# Nanobody design against an Acidobacteriota response regulator domain

The target is a response regulatory domain-containing protein from Acidobacteriota, and the sequence used may be just one domain of it. The site is a largely hydrophobic patch formed by a helix, neighbouring strands and a loop, with acidic residues around its rim. All structures and binding outcomes described here come from computational prediction, not from measurement.

Target sequence: MSANGENRVTIFLVEEDDETRRPLVRNLRGDGYHVIIALDEEDALERVGGGGVSADLVLVNLVGKSAEEALVTGRRIRVHAKCDGHTPVVIVADKYGEDVEGTEANVGGNDWVLYLGEEPNQLRNLLARLLHRNGGR

Starting nanobody: QVQLQESGGGLVQAGGSLRLSCAASGSISSFRRVGWYRQAPGKQREFVAISRPTSIEYAGSVKGRFTISRDNAKNTVYLQMNSLEPEDTAVYYCNVLKGFFEYWGQGTQVTVSA

Numbering runs sequentially along each chain rather than following an antibody scheme. Each step alters the parent, meaning the best design so far, and every substitution is in the binder.

## CDR3 and the hydrophobic patch

Step 1 combines p.Gly99Pro and p.Phe100Ser in CDR3, and is expected to reduce affinity sharply. In the parent, Gly99 only grazes target Leu116, while Phe100 lies against target Thr20, Leu24, Val92, Leu116 and Leu123. The variant cannot be placed reliably. Serine may leave the patch uncovered, and proline may distort the loop. The parent stays.

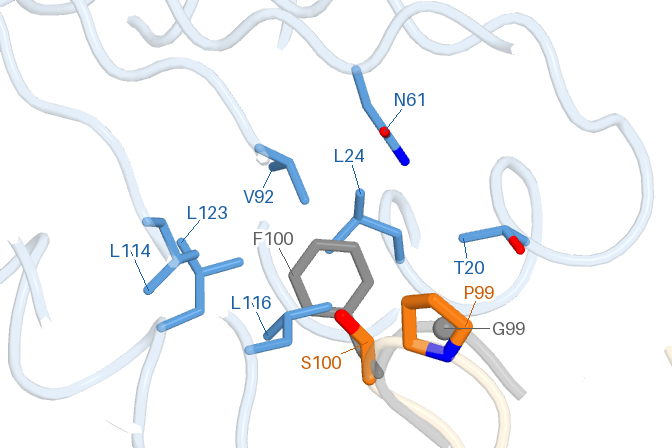
The p.Gly99Pro and p.Phe100Ser variant is laid onto the parent's pose near target Leu24, Val92 and Leu116, with old side chains gray, new ones orange and target residues blue. Only one of the repeated predictions is pictured each time, with dashes for its possible hydrogen bonds; the text follows the consensus of the predictions, so the two can differ.

Step 2, p.Thr54Gln with p.Phe100Asp, is expected to reduce affinity and is dropped. Thr54 in the parent's CDR2 hydrogen-bonds to target Glu98, but the variant's position is too uncertain to show what replaces that bond. Aspartate at binder position 100 plausibly suits neither the nonpolar patch nor its acidic rim.

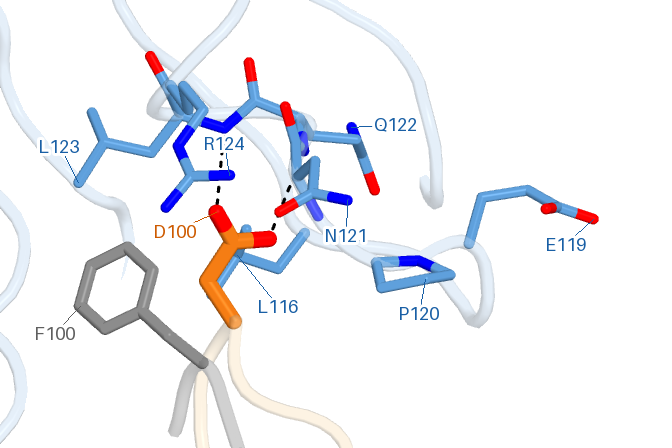
The p.Phe100Asp substitution is shown with target Leu116, Glu119, Pro120 and Leu123.

Step 3 pairs p.Arg33Asn with p.Phe101Trp, and a large loss of affinity is expected. The parent's Arg33, in CDR1, forms a salt bridge with target Glu118, and its Phe101 rests on the target helix at Pro23 and Leu24. Asparagine has no charge to offer, and tryptophan may be too bulky. No dependable pose emerges, and the pair is discarded.

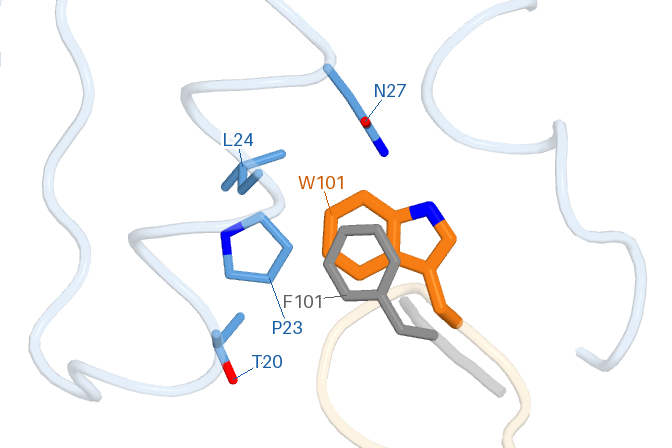
The p.Phe101Trp substitution is shown with target Thr20, Pro23, Leu24 and Asn27.

Step 4 introduces p.Arg33Tyr and p.Gly99His, which together are expected to reduce affinity greatly. The charge that pairs with target Glu118 is removed again, and a polar ring replaces the glycine beside target Leu116. Either could matter, as the binding geometry is unresolved. Neither is kept.

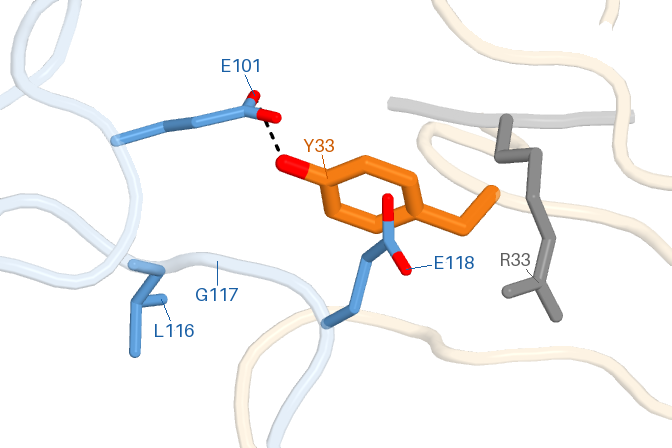
The p.Arg33Tyr substitution is shown with target Glu101, Leu116 and Glu118.

Step 5, p.Leu97Met with p.Gly99Trp, is expected to enhance affinity. Met97 leans on target Glu118 as the leucine did. Trp99 spreads across target Thr20, Asn61, Val92 and Leu116, where glycine offered almost nothing. Burying this broad ring is the likeliest source of the gain, though it is not tested alone. Binder Arg32 also moves from the backbone of target Leu116 and Gly117 to that of Tyr96, and binder Val2 reaches target Glu19. This design becomes the parent.

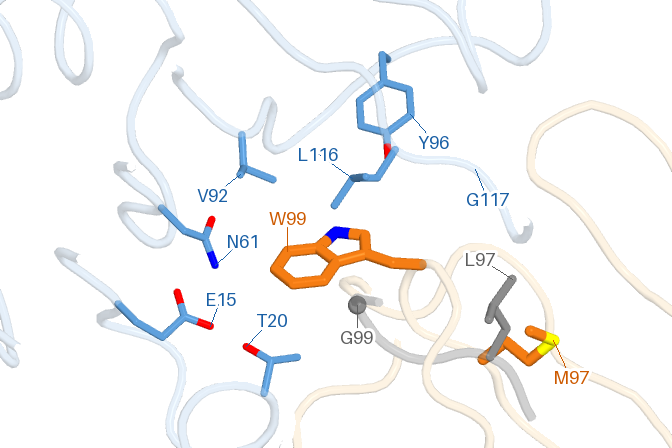
The p.Leu97Met and p.Gly99Trp substitutions are shown with target Thr20, Asn61, Val92 and Leu116.

Step 6 makes p.Arg52Ile and p.Phe101Ser, with a steep fall in expected affinity. Isoleucine cannot reproduce the salt bridge from binder Arg52 to target Glu118, and serine is probably too small and polar to cover target Thr20, Pro23 and Leu24 as Phe101 does. The variant has no trustworthy placement and is set aside.

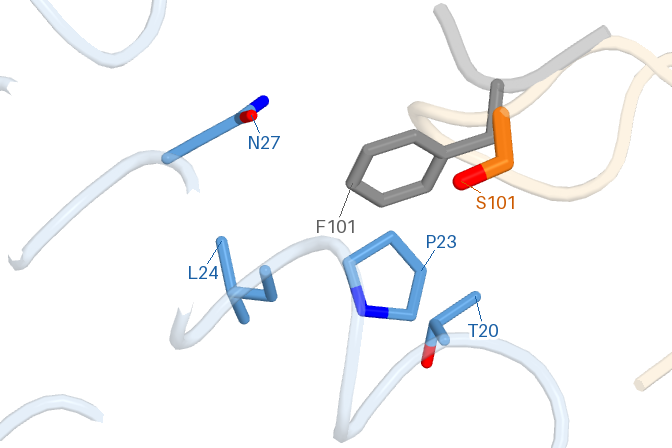
The variant carrying p.Phe101Ser is laid onto the parent's pose beside target Thr20, Pro23 and Leu24.

In step 7, p.Trp99Tyr and p.Phe101Val are expected to reduce affinity severely. Both shrink side chains that cover the patch, one over target Val92 and Leu116, the other over the helix. The pose becomes uncertain, which suggests that nonpolar character without sufficient size is not enough. The parent is retained.

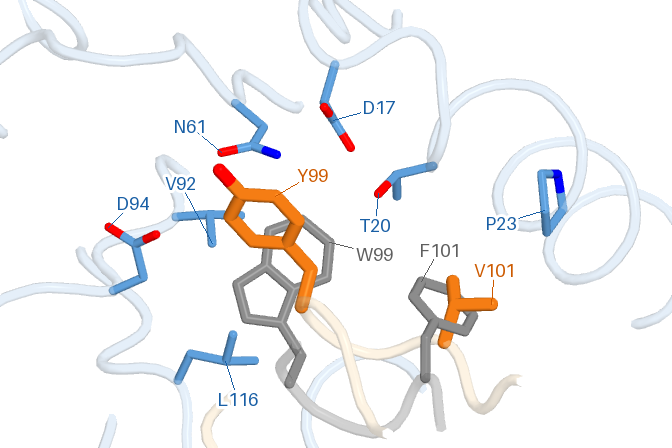
The p.Trp99Tyr and p.Phe101Val substitutions are shown with target Thr20, Pro23, Val92 and Leu116.

## CDR1 and the acidic rim

Step 8, p.Ser27His in CDR1, is expected to leave affinity about the same. Ser27 has no stable contact in this parent. His27 gains a backbone hydrogen bond to target Glu19, but binder Gln1 and Val2 lose theirs to the same residue. The exchange appears to cancel out, so serine stays.

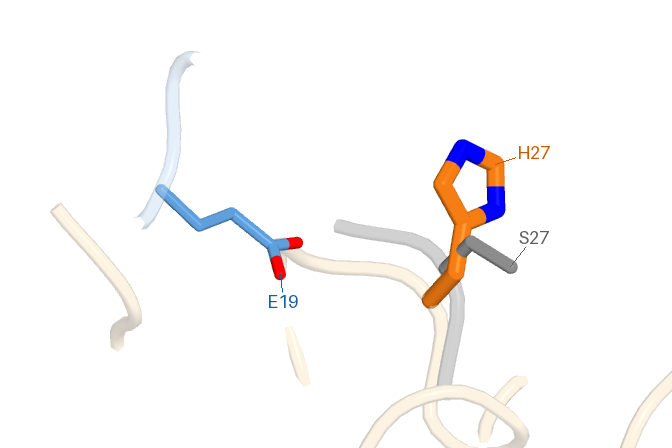
The p.Ser27His substitution is shown with target Glu19.

Step 9 joins p.Arg32Tyr to p.Phe101Leu and is expected to reduce affinity. Binder Arg32 contacts target Tyr96 and forms a salt bridge with target Glu101. Tyr32 makes a neutral hydrogen bond to that glutamate and lies along target Leu116 to Glu118. Binder Leu101 still meets target Thr20 and Pro23 but misses Leu24, and the whole pose shifts. Lost charge pairing and thinner helix coverage may both contribute. Neither change is adopted.

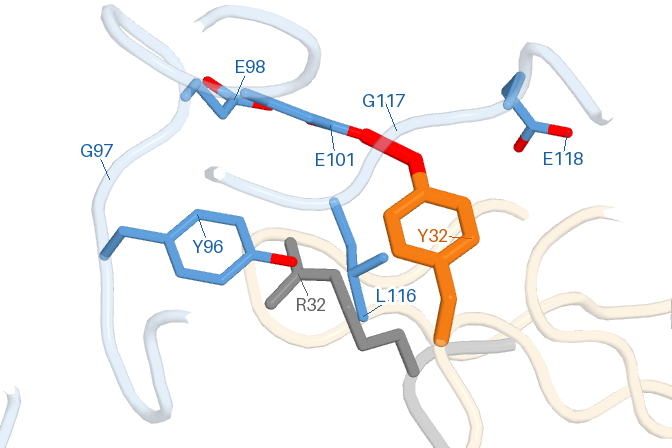
The p.Arg32Tyr substitution is shown with target Tyr96, Glu101, Leu116 and Glu118.

For step 10, p.Arg33Tyr with p.Trp99Gln, expected affinity falls. Tyr33 touches target Glu118 and hydrogen-bonds to target Glu101, but the salt bridge is gone. Binder Gln99 hydrogen-bonds to target Thr20 and Asn61 and still touches Leu116, yet no longer reaches Val92. The new polar bonds apparently do not repay the loss of a charge and a large ring, so the parent stands.

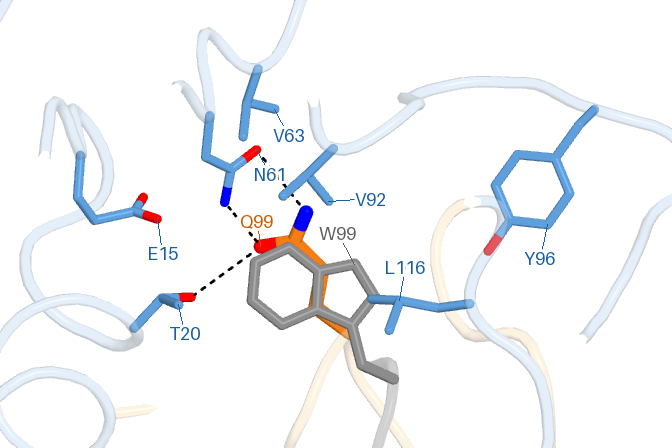
The p.Trp99Gln substitution is shown with target Thr20, Asn61, Val92 and Leu116.

## The target's Glu98 loop and the CDR supports

Step 11 brings p.Arg52Lys and p.Thr54Asp into CDR2, and the pair is expected to enhance affinity. Lys52 gives up the arginine's salt bridge with target Glu118 and settles against target Glu98. Asp54 replaces the threonine's hydrogen bond to Glu98 with bonds involving the backbones of both residues, and binder Ser55 adds a backbone bond to it. Asp54 does sit close to the like charges of target Glu98 and Asp99, but the closer fit, perhaps helped by the lysine's charge, seems to outweigh that. Both substitutions enter the parent.

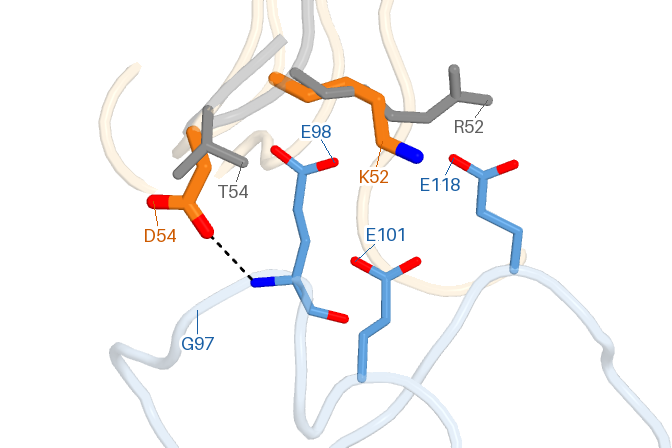
The p.Arg52Lys and p.Thr54Asp substitutions are shown with target Gly97, Glu98, Glu101 and Glu118.

Step 12 is p.Val34Met alone, and it is expected to enhance affinity. Neither side chain at this CDR1 position makes a lasting target contact. However, binder Ser27 now engages target Asp17 and Glu19, and binder Ile28 meets target Glu16, while binder Lys98 and Phe100 lose packing against target Thr20 and Leu123, respectively. Methionine may act indirectly by repositioning CDR1. It is carried forward.

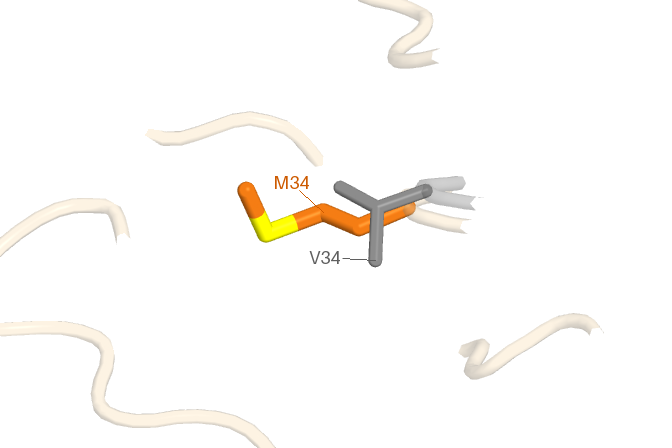
The p.Val34Met substitution is shown, with no target residue close enough to draw.

With p.Asp54His and p.Phe100Asp, step 13 is expected to reduce affinity heavily. His54 hydrogen-bonds to the backbone of target Tyr96 and Glu98 and removes the like-charge pairing, though binder Lys52 leaves Glu98 for Glu118. The parent's Phe100 by now lies along target Leu116, Glu118, Glu119 and Pro120, whereas Asp100 only brushes Pro120. That lost surface is the more obvious suspect, but the substitutions are not separated. Both are rejected.

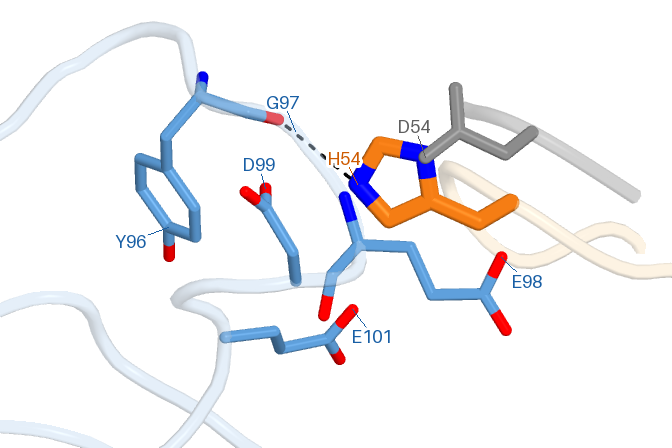
The p.Asp54His substitution is shown with target Tyr96, Gly97, Glu98 and Asp99.

## The helix face and flanking loops

Step 14 makes only p.Phe101Tyr, and the expected drop in affinity is large. Binder Phe101 covers target Thr20, Pro23 and Leu24. Tyr101 keeps Pro23 and hydrogen-bonds to target Asn27 and the Leu24 backbone, but loses the other packing. Binder Ser29, Lys52 and Lys98 also lose polar contacts. Satisfying the added hydroxyl probably pulls the ring out of its seat. Phenylalanine stays.

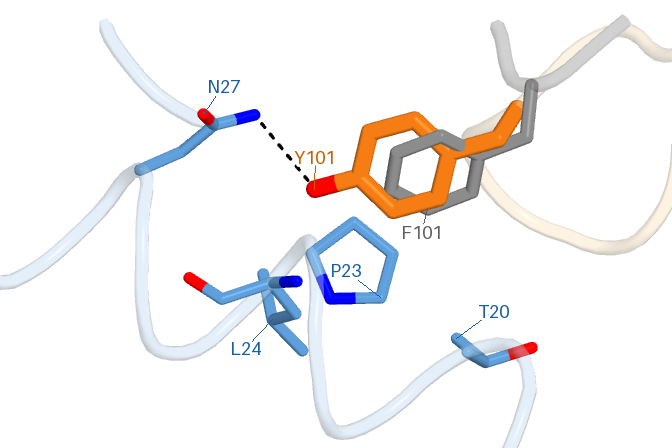
The p.Phe101Tyr substitution is shown with target Thr20, Pro23, Leu24 and Asn27.

Step 15, p.Ser27His with p.Ser55Asn, is expected to reduce affinity. His27 touches target Asp17 and Glu19 but lacks the serine's hydrogen bond to Asp17. Asn55 scarcely reaches target Glu98, which Ser55 holds through both backbone and side chain, and binder Asp54 loses a backbone bond there too. His27 was neutral in step 8, but Ser27 had no steady contact then, so either change could be responsible. Both serines remain.

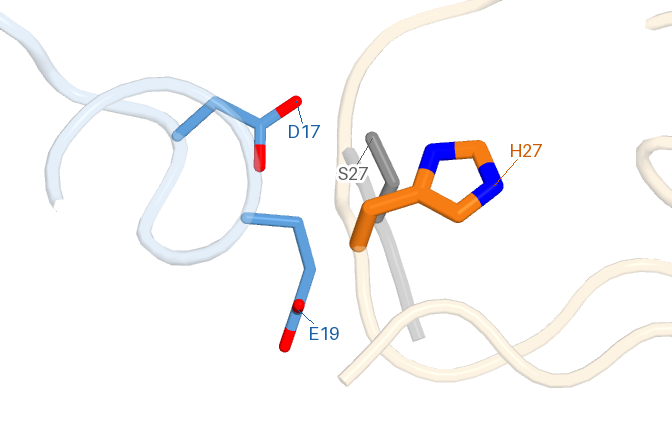
The p.Ser27His substitution is shown with target Asp17 and Glu19.

In step 16, p.Ile56Thr produces no appreciable change in expected affinity. This CDR2 position stays clear of the target with either side chain. Binder Lys52 loses its salt bridge to target Glu98 at no evident cost, which suggests that this bridge is dispensable. Isoleucine is kept.

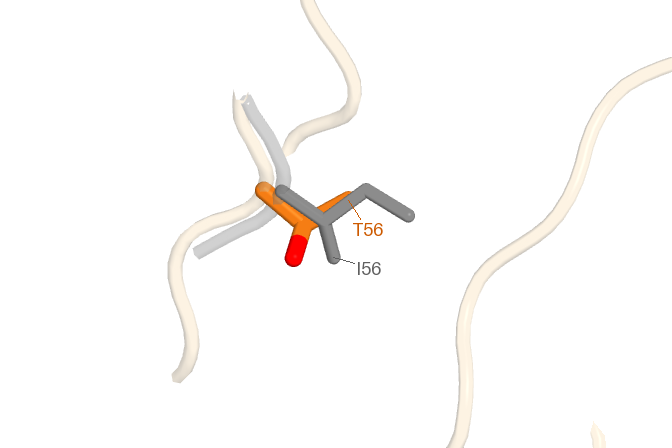
The p.Ile56Thr substitution is shown, with no target residue near enough to include.

Step 17 combines p.Ser29Pro and p.Phe100Leu, and is expected to reduce affinity markedly. Binder Ser29 bonds to target Asp17 through its backbone and side chain. Proline has neither an amide hydrogen nor a hydroxyl and loses contact, although binder Ser30 picks up Asp17. Leu100 touches target Leu116 and Leu123 but leaves the stretch from Glu118 to Pro120. Both losses may count, and the parent is unchanged.

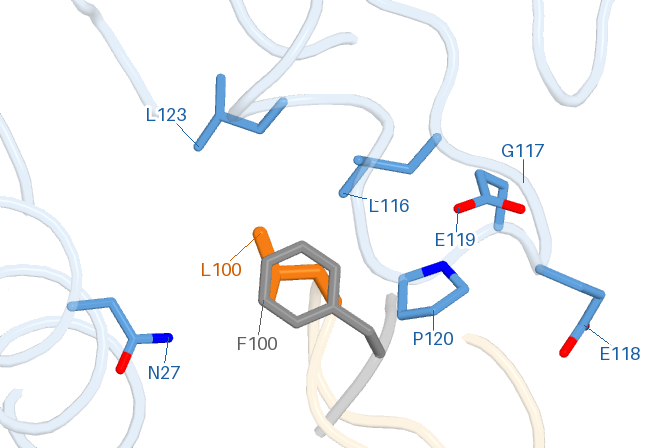
The p.Phe100Leu substitution is shown with target Leu116, Glu118, Pro120 and Leu123.

## The resulting complex

The best design is the one from step 12, carrying p.Val34Met, p.Arg52Lys, p.Thr54Asp, p.Leu97Met and p.Gly99Trp. It is expected to enhance affinity greatly over the starting nanobody, and its interface is modelled with confidence.

Final nanobody: QVQLQESGGGLVQAGGSLRLSCAASGSISSFRRMGWYRQAPGKQREFVAISKPDSIEYAGSVKGRFTISRDNAKNTVYLQMNSLEPEDTAVYYCNVMKWFFEYWGQGTQVTVSA

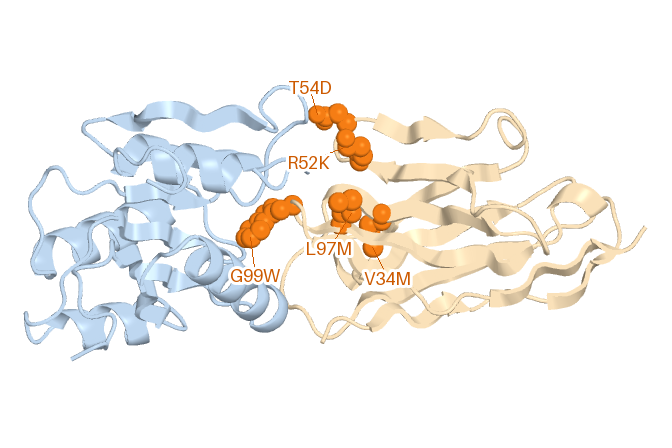
The whole final complex is shown with the target pale blue, the binder pale orange and the side chains that differ from the start as orange spheres.

## What this target wants

The predictions favor an aromatic core in CDR3: Trp99 over target Thr20, Asn61, Val92 and Leu116, Phe100 along the target's Leu116 to Pro120 loop, and Phe101 on the helix at Pro23 and Leu24. Around it, they favor positive charge at binder Arg32 and Arg33, facing target Glu101 and Glu118. Small polar side chains suit the edges, with binder Ser27 and Ser29 at target Asp17, and binder Asp54 and Ser55, alongside Lys52, at target Glu98. Binder Met34 is favored without touching the target.

The predictions argue against shrinking the CDR3 rings, making them polar or removing the CDR1 arginines, although most of that evidence comes from paired substitutions. The clearest warning is binder position 101, where one added hydroxyl is expected to reduce affinity sharply despite making new hydrogen bonds.